User: The target is the copper chaperone CopZ.

Target sequence: MAATDKETLSVKGMSCGGCVRHVEIALRKVAGVLSVAVDLQAGKVTVEFDPAQTTRDALLKSVTAAGYPAS

Starting nanobody, numbered sequentially along the chain: QVQLQESGGGLVQTGGSLRLSCKASGRTSSIIFMAWSRQAPGKQREFVASIDWEDGDTYYSGSVKGRFTVSRDNAKETVYLQMNDLKPEDSAVYYCAAAVFSSSGGRYYSRDYWGRGTQVTVSS

Predicted complex (target, then binder):
């Protein structure tokens, strides 16, 4: 079984419950994303993805473009 | 909290069509997205399609765009994957997943729930 990658992003600016949905949407729009777990209070988002289709940088760009600075 | 049951898999010839269903039960009002992925033997799991549960917006991998359609039944808590013009490379176990919003004690988070999968086999 070829490996998938799992990355944890530090995400700022998530101030309310609706931000969970916004971050989910931003990440799910990126082709190759298999799963997403958002923890709003911790400011952490864990993403499982296919490294042949996307990268950590692409995920960060999508979340940042949605209004949530990420690293 | 959310259980997912896929159905509709089977054997079909190249060029054929098949419709998969995924029924969600439990706390389905908290679903954010539903998605289909697939995994063939010896290969990595691959994103296929997803649907925004509230807005109905749909997203597709490049390999299935134009051939597969994801949809939601308004009266049921069911998502469908209509697969047309099937090819041998579409043979895989197809999994349904749901991204679910949760809140507890003022904490907000999300996680995925998974079905057990349904086999699709496309013969040449």
């Amino acid at each position: 079984m070829a490996a998938t990658d799992k990355e944890t992003l530090s995400v700022k600016g998530m101030s309310c419950g609706g931000c969970v949905r916004h971050v989910e949407i931003a990440l799910r729009k990126v082709a190759g994303v298999l799963s997403v777990a958002v923890d709003l209070q911790a400011g952490k988002v864990t993403v499982e993805f296919d490294p042949a289709q996307t990268t950590r940088d692409a995920l960060l760009k999508s979340v940042t473009a949605a209004g949530y600075p990420a690293s | 909290q959310v259980q997912l049951q896929e159905s509709g898999g089977g054997l079909v010839q190249t060029g054929g069509s098949l419709r998969l269903s995924c029924k969600a039960s439990g706390r389905t009002s908290s679903i954010i997205f539903m998605a289909w992925s697939r995994q063939a033997p010896g290969k990595q799991r691959e994103f296929v399609a997803s649907i925004d549960w509230e807005d109905g917006d749909t997203y597709y991998s490049g390999s299935v765009k134009g051939r597969f359609t994801v949809s939601r039944d308004n009266a049921k808590e069911t998502v469908y994957l209509q697969m047309n013009d099937l090819k041998p490379e579409d043979s895989a176990v197809y999994y349904c997943a749901a991204a679910v919003f949760s809140s507890s004690g003022g904490r907000y988070y999300s996680r995925d729930y998974w079905g057990r999968g349904t086999q699709v086999t496309v013969s040449s």

Advisor: All structures and binding effects discussed here are computed predictions, not measurements.

User: Round 1 makes Phe33Met in the nanobody's CDR1 and Tyr109Lys in CDR3. Phe33 rests against CopZ's Ile25 and Arg28, while Tyr109 grazes its Val20, Val38 and Asp39. What happens?

Advisor: The modelled interface deteriorates sharply, with no reliable pose, so the starting design remains the baseline. Losing both aromatic rings may cost packing, but their effects can't be separated.

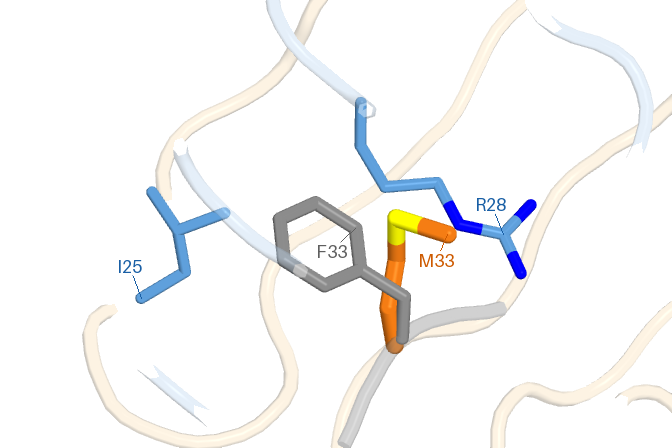
Phe33Met overlaid on the baseline pose near Ile25 and Arg28, with the old side chain gray, the new one orange and target residues blue. Throughout, dashed lines are the polar contacts of just the one model drawn; a bond that most other predictions lack is treated as absent in the text.

User: Round 2 tries Ala99Pro, Phe101His and Ser110Arg in CDR3. On the target, Ala99 brushes Glu24 and Arg28, Phe101 covers Gly17 and Val20, and Ser110 hydrogen-bonds to Glu24 and the Val38 backbone.

Advisor: These are predicted to diminish binding greatly, and no convincing complex forms. Ser110 fits between a CopZ helix and strand, where arginine may lack room. Proline could also distort the loop.

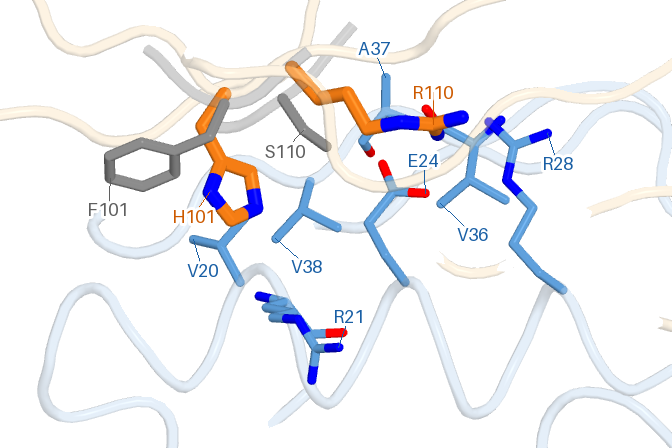
Ser110Arg and Phe101His overlaid on the baseline pose near target Val20, Glu24 and Val38.

User: What about round 3, with Tyr59Arg, Phe101Arg and Ser110Val? Tyr59, in CDR2, leans on CopZ's Lys29, and the others touch the same partners as before.

Advisor: The modelled interface deteriorates badly and the placement becomes uncertain. Plausibly, Arg59 repels the target's lysine, Arg101 suits a nonpolar patch poorly, and Val110 lacks serine's hydrogen-bonding hydroxyl.

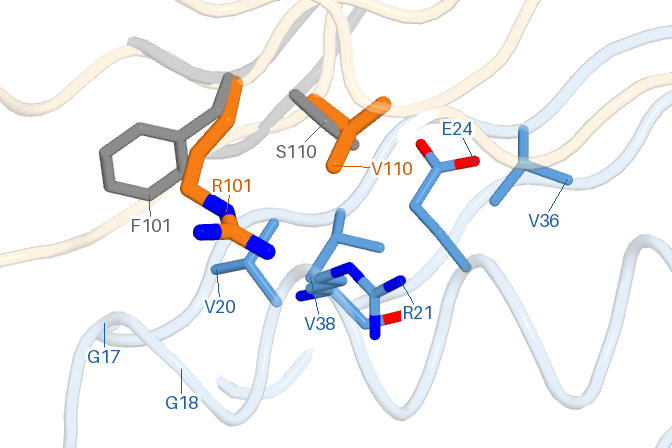
Ser110Val and Phe101Arg overlaid on the baseline pose near target Gly17, Val20, Glu24 and Val38.

User: Round 4 changes CDR2 with Glu54Tyr, Asp55Gln and Tyr59Asp. Both original acids form salt bridges with CopZ's Arg21, and Tyr59 lies against its Lys29.

Advisor: Predicted binding diminishes steeply, with no dependable pose. Removing both charges beside the target's Arg21 may contribute, though no single mutation can be blamed.

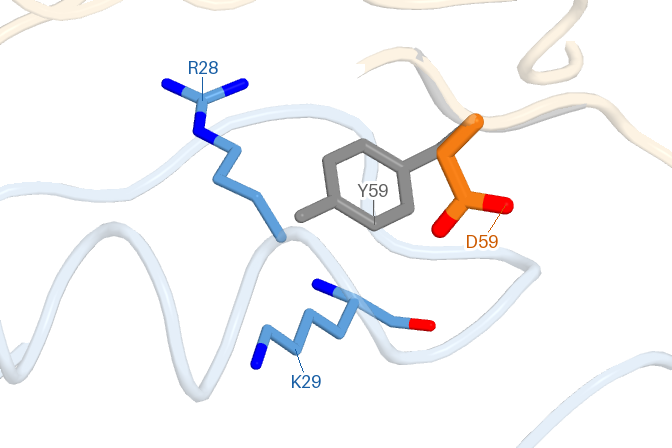
Tyr59Asp overlaid on the baseline pose near target Arg28 and Lys29.

User: Round 5 pairs Tyr108Glu with Asp112Asn in CDR3. Tyr108 covers CopZ's Cys16, Gly17 and Leu40, and its backbone bonds to Leu40 and Gln41. Asp112 rests on the target's Ser35 and forms a salt bridge with Arg28, close to Glu24.

Advisor: The modelled interface improves, and this becomes the baseline. Glu108 keeps the backbone bonds and Leu40 packing, though the nanobody loses its contacts with Cys16 and Gly17. Asn112 stays on Ser35 and hydrogen-bonds to Arg28 and the Val36 backbone. A neutral side chain probably relieves repulsion from the target's Glu24, although the mutations arrive together.

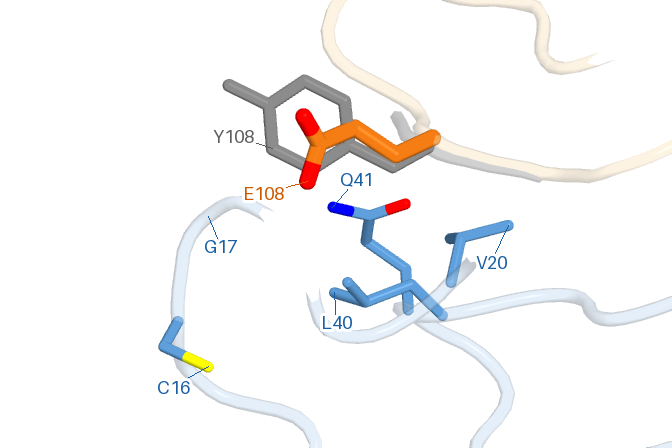
Tyr108Glu beside target Cys16, Gly17, Leu40 and Gln41.

User: Round 6 applies Phe33Met, Arg107Thr and Tyr109Glu. Phe33 sits on CopZ's Ile25 and Arg28, Arg107 in CDR3 pairs with its Asp39, and Tyr109 skims that same acid.

Advisor: The set is predicted to diminish binding severely, leaving no trustworthy pose. It removes a positive charge and adds a negative one near the target's Asp39, which could turn attraction into repulsion.

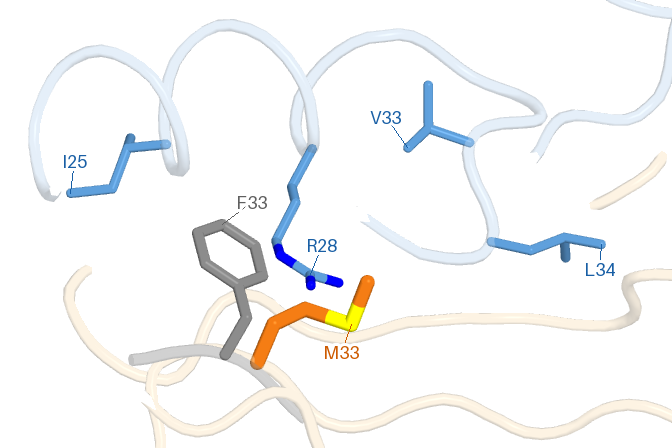
Phe33Met beside target Ile25, Arg28, Val33 and Leu34.

User: Round 7 brings Arg107Ile, Glu108Tyr and Asn112Asp. These give up Arg107's salt bridge to CopZ's Asp39, Glu108's side chain on Leu40, and Asn112's amide near Arg28 and Val36.

Advisor: The modelled interface deteriorates heavily, without a credible pose. This variant is simply the starting design plus Arg107Ile, so that mutation appears damaging, probably because isoleucine cannot pair with the target's Asp39.

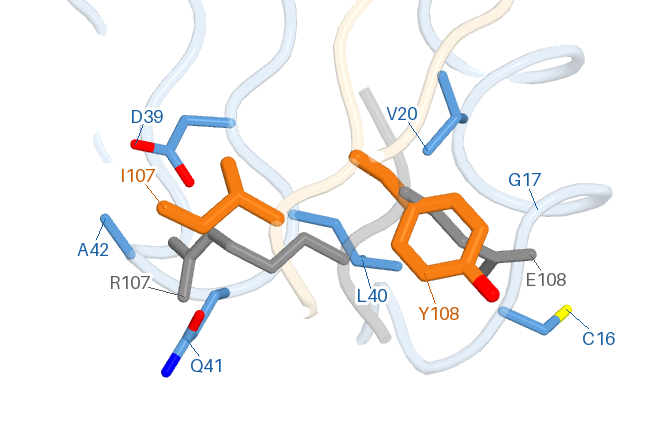
Glu108Tyr and Arg107Ile beside target Cys16, Asp39, Leu40 and Gln41.

User: Round 8 combines Glu108Tyr and Tyr109Lys. Glu108 holds CopZ's Leu40 and Gln41, and Tyr109 lightly meets its Val20, Val38 and Asp39.

Advisor: Predicted binding is essentially unchanged, so the baseline stays. Tyr108 covers the target's Cys16 and Gly17 again, Lys109 forms a salt bridge with Asp39, and the nanobody's Asp55 and Phe101 regain Arg21 and Gly17. The extra contacts don't explain the flat result, but it suggests that Glu108 isn't essential to round 5's gain.

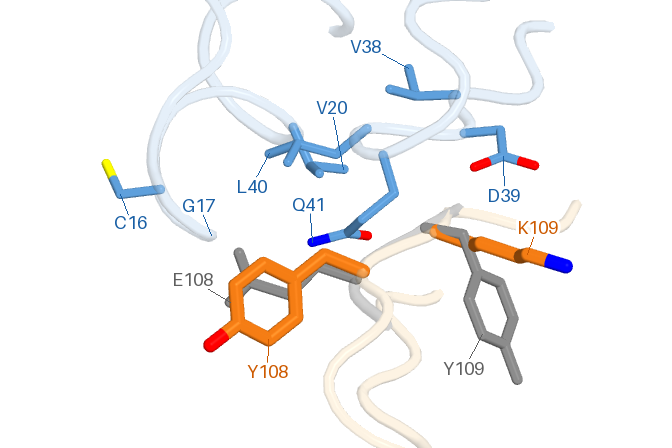
Glu108Tyr and Tyr109Lys beside target Cys16, Gly17, Asp39 and Leu40.

User: Round 9 has Phe33Met, Tyr59Ser and Asn112Thr. On CopZ, Phe33 contacts Ile25 and Arg28, Tyr59 contacts Lys29, and Asn112 engages Arg28, Ser35 and Val36.

Advisor: Together they are predicted to boost binding, giving a new baseline. Met33 and Thr112 keep their predecessors' partners, Ser59 only brushes the target's Arg28 and Lys29, and the nanobody's Arg45 loses its salt bridge to CopZ's Glu48. The contacts offer no clear reason for the gain. Still, Met33 is evidently tolerated here, despite rounds 1 and 6.

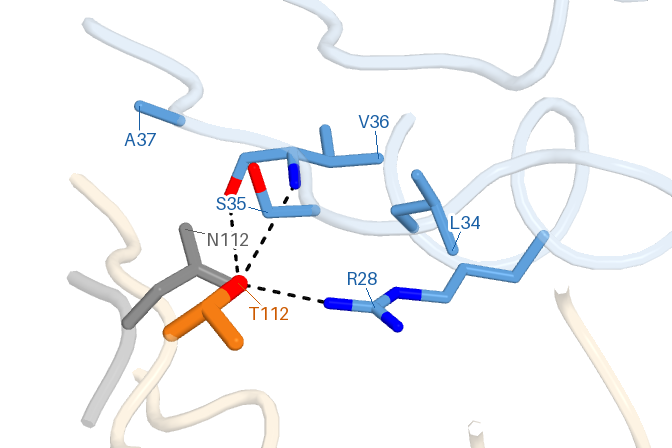
Asn112Thr beside target Arg28, Ser35 and Val36.

User: In round 10, the mutations are Ala99Ser and Thr112Asp. Ala99 now nestles against CopZ's Glu24, while Thr112 bonds to its Arg28 and Val36 backbone.

Advisor: The modelled interface deteriorates markedly, and no pose is well supported. Aspartate likely restores the repulsion from the target's Glu24. The starting design docks with Asp112, however, so Ser99 or the changed surroundings may also matter.

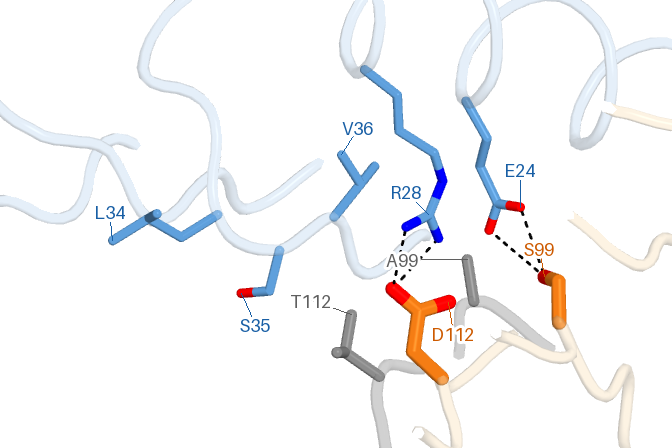
Thr112Asp and Ala99Ser beside target Glu24, Arg28 and Val36.

User: Round 11 tests Ile32Tyr and Ser59Asp. Ile32, in CDR1, lies across Arg21, Glu24 and Ile25 on the CopZ helix, and Ser59 grazes its Arg28 and Lys29.

Advisor: A large drop in binding is predicted, with no settled pose. Tyrosine may be too bulky against the helix. Asp59 looks complementary to the target's basic residues, yet both variants carrying it fare poorly.

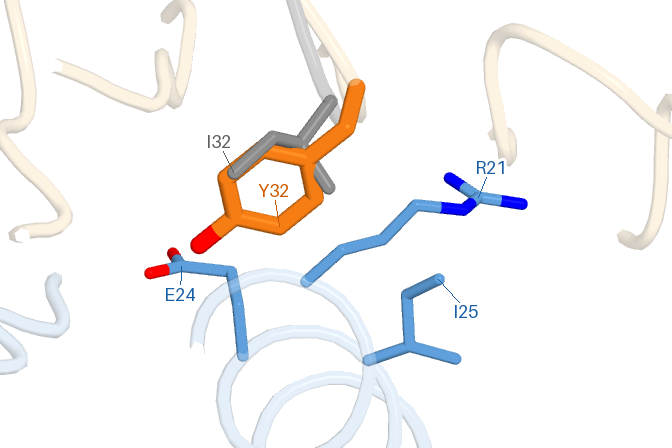
Ile32Tyr overlaid on the baseline pose near target Arg21, Glu24 and Ile25.

User: How does round 12 go, with Asp57Glu, Ser110Ala and Arg111Tyr? Asp57 in CDR2 and Arg111 in CDR3 just reach CopZ's Lys29 and Val36, respectively, while Ser110 bonds to its Glu24 and Val38.

Advisor: The modelled interface deteriorates drastically, losing any clear pose. Alanine needs no extra room but lacks the hydroxyl, hinting that smallness alone is insufficient at 110. The other mutations may contribute.

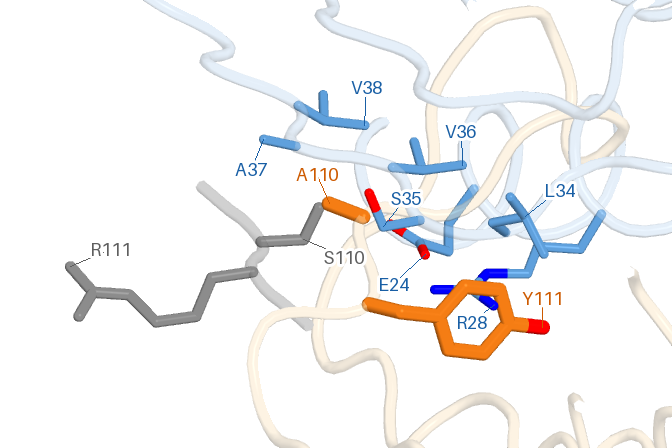
Ser110Ala and Arg111Tyr overlaid on the baseline pose near target Glu24, Val36 and Val38.

User: Round 13 makes Ala35Gly in CDR1, plus Ser110Thr and Thr112Trp. Ala35 hardly reaches CopZ's Arg28, Ser110 links its Glu24 and Val38, and Thr112 links its Arg28 and Val36.

Advisor: Binding is predicted to diminish substantially, and the docking is unreliable. Thr110 keeps a hydroxyl but adds a methyl group, while tryptophan replaces a compact hydrogen-bonding residue. Either could crowd the target's strand.

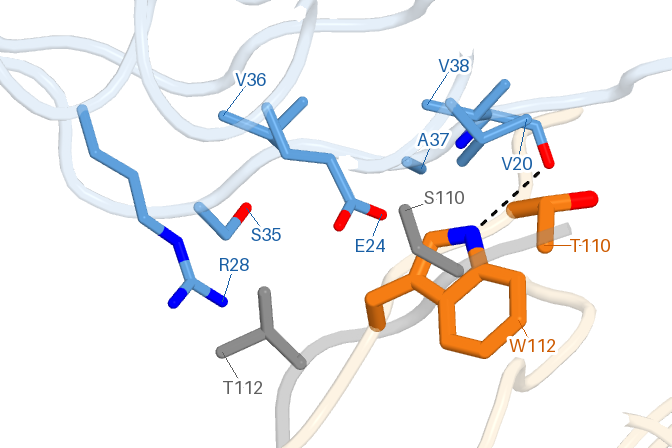
Thr112Trp and Ser110Thr beside target Glu24, Arg28, Val36 and Val38.

User: Round 14 introduces Asp52Asn, Gly106Leu and Ser110Lys. Asp52 in CDR2 pairs with CopZ's Arg21, Gly106 in CDR3 skims its Gln41, and Ser110 bonds to Glu24 and Val38.

Advisor: Here the modelled interface deteriorates greatly, with no convincing arrangement. Lysine could attract the target's Glu24 but, like arginine, probably doesn't fit. Replacing glycine may also restrict the loop.

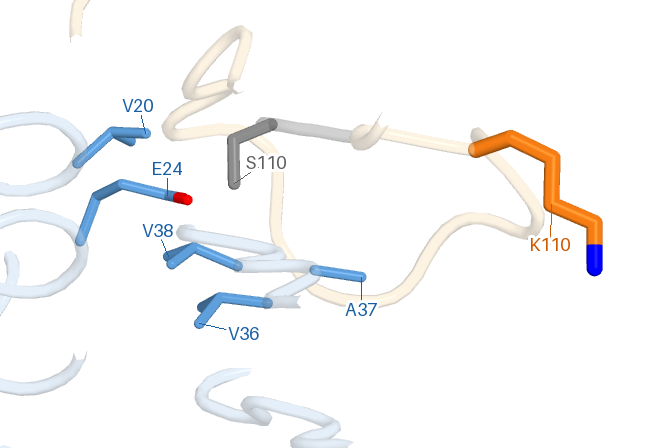
Ser110Lys overlaid on the baseline pose near target Val20, Glu24 and Val38.

User: Round 15 uses Arg107Gln, Tyr109Trp and Thr112Tyr. In this baseline, Arg107 only brushes CopZ's Gln41, Tyr109 grazes its Val20, Val38 and Asp39, and Thr112 bonds to its Arg28 and Val36.

Advisor: They are predicted to diminish binding sharply, and no firm pose emerges. An aromatic at 112 may again be too large, and Gln107 removes positive charge near the target's Asp39.

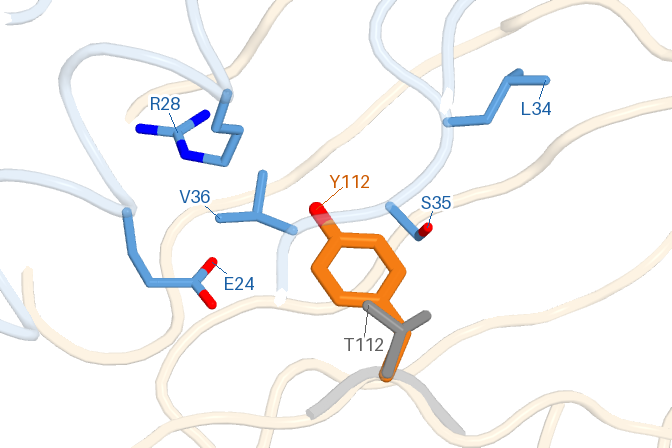
Thr112Tyr beside target Glu24, Arg28, Ser35 and Val36.

User: Round 16 swaps in Asp52Tyr, Phe101Arg and Arg111Asn. The old residues pair with CopZ's Arg21, rest on its Val20 and skim its Val36, respectively.

Advisor: The modelled interface deteriorates severely, leaving the placement unresolved. Arg101 would put charge on a hydrophobic contact, while Tyr52 would trade a salt bridge for bulk. Either is a plausible cause.

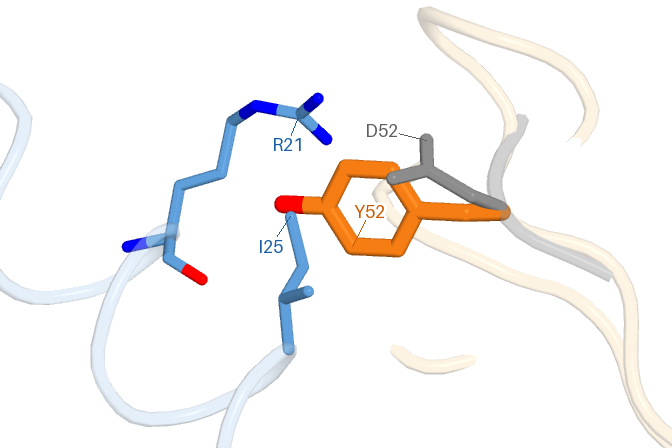
Asp52Tyr overlaid on the baseline pose near target Arg21 and Ile25.

User: Round 17 consists of Glu54Ser, Glu108Tyr and Arg111Lys. Glu54 forms a salt bridge with CopZ's Arg21, Glu108 holds its Leu40 and Gln41, and Arg111 lightly touches its Val36.

Advisor: The modelled interface improves, and all three carry forward into the baseline. Ser54 has no lasting target contact, Lys111 still grazes Val36, and Tyr108 covers Cys16 and Gly17 again. The nanobody's Phe101 gains Gly17 and Arg21, and its Asp57 pairs with Lys29. Broader packing on the helix may help, but round 8 restores Tyr108 without a gain, so the credit belongs to the combination.

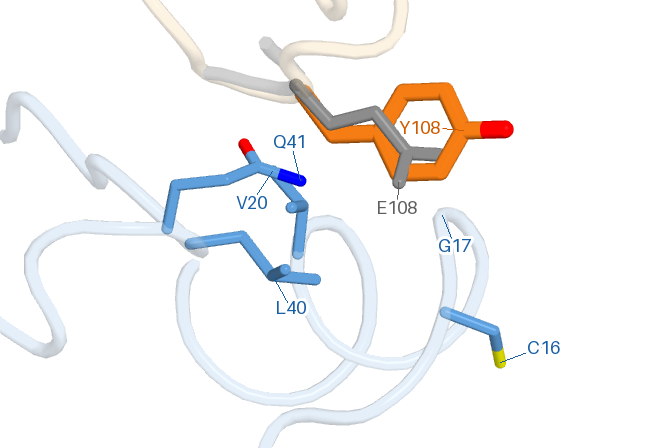
Glu108Tyr beside target Cys16, Gly17, Leu40 and Gln41.

User: Round 18 tries Arg107Asp and Tyr108Asn. Arg107 now pairs with CopZ's Asp39 and leans on Gln41, while Tyr108 spans its Cys16, Gly17 and Leu40.

Advisor: The pair is predicted to diminish binding greatly, with no believable pose. Charge reversal beside the target's Asp39 is the likelier cause, since position 108 has already tolerated losing its ring.

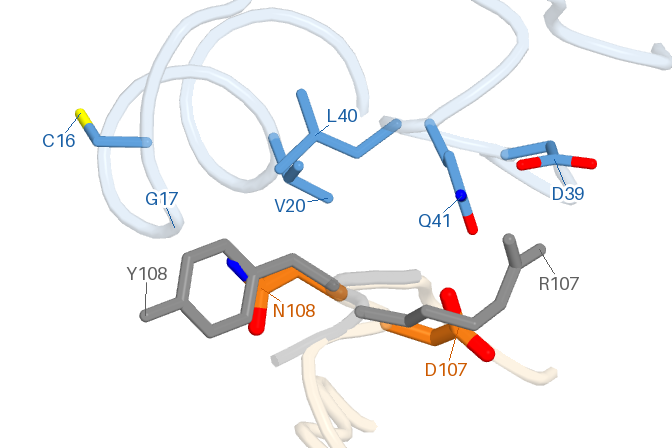
Tyr108Asn and Arg107Asp beside target Cys16, Asp39, Leu40 and Gln41.

User: Round 19 makes Ser59Tyr, Tyr109Arg and Ser110Phe. Ser59 now hydrogen-bonds to the backbone of CopZ's Lys29, Tyr109 skims its Val20, Val38 and Asp39, and Ser110 bonds to Glu24 and Val38.

Advisor: The modelled interface deteriorates steeply and the pose is doubtful. Earlier designs accommodate Tyr59 and a positive residue at 109, so suspicion falls on Phe110, which is bulky and has no hydroxyl.

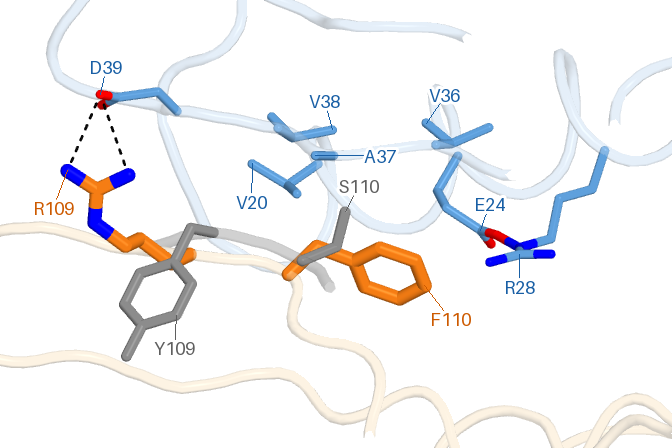
Ser110Phe and Tyr109Arg beside target Glu24, Val38 and Asp39.

User: Which design comes out best, and what does CopZ want from a binder?

Advisor: The round 17 design has a confidently modelled interface and is predicted to bind far better than the start. It carries Phe33Met, Glu54Ser, Tyr59Ser, Arg111Lys and Asp112Thr.

Final sequence: QVQLQESGGGLVQTGGSLRLSCKASGRTSSIIMMAWSRQAPGKQREFVASIDWSDGDTSYSGSVKGRFTVSRDNAKETVYLQMNDLKPEDSAVYYCAAAVFSSSGGRYYSKTYWGRGTQVTVSS

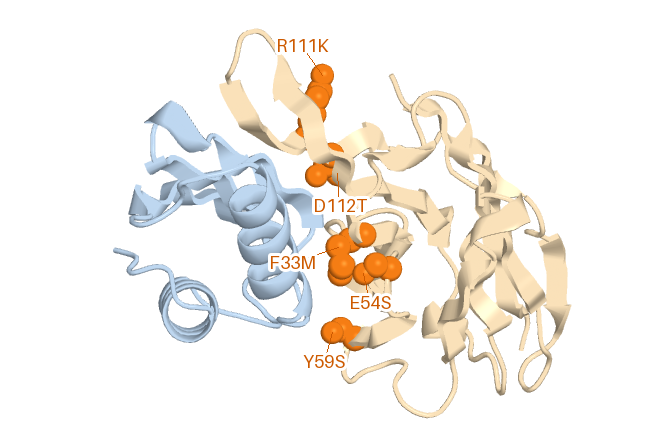
The final complex, with CopZ pale blue, the nanobody pale orange and side chains that differ from the start as orange spheres.

The predictions favor a CDR3 that runs along CopZ's strand, with backbone hydrogen bonds from binder positions 108 and 110 to target Leu40 and Val38. They favor serine at 110 to reach the target's Glu24, and a compact, neutral, polar residue at 112, threonine or asparagine, for its Arg28 and Val36. Arg107 complements the target's Asp39. Position 108 accepts glutamate, though tyrosine covers more surface.

Against the CopZ helix, the favored side chains are hydrophobic: Ile32, methionine or phenylalanine at 33, and Phe101. At the edge, the binder's Asp57 and Ser59 meet the target's Lys29, while Glu54's salt bridge is dispensable.

The predictions disfavor replacing Ser110 or Arg107, putting charge at 101, placing an acid or large ring at 112, and adding negative charge that faces the target's Asp39. Most of these warnings come from combined mutations, so they are recurring patterns rather than isolated effects.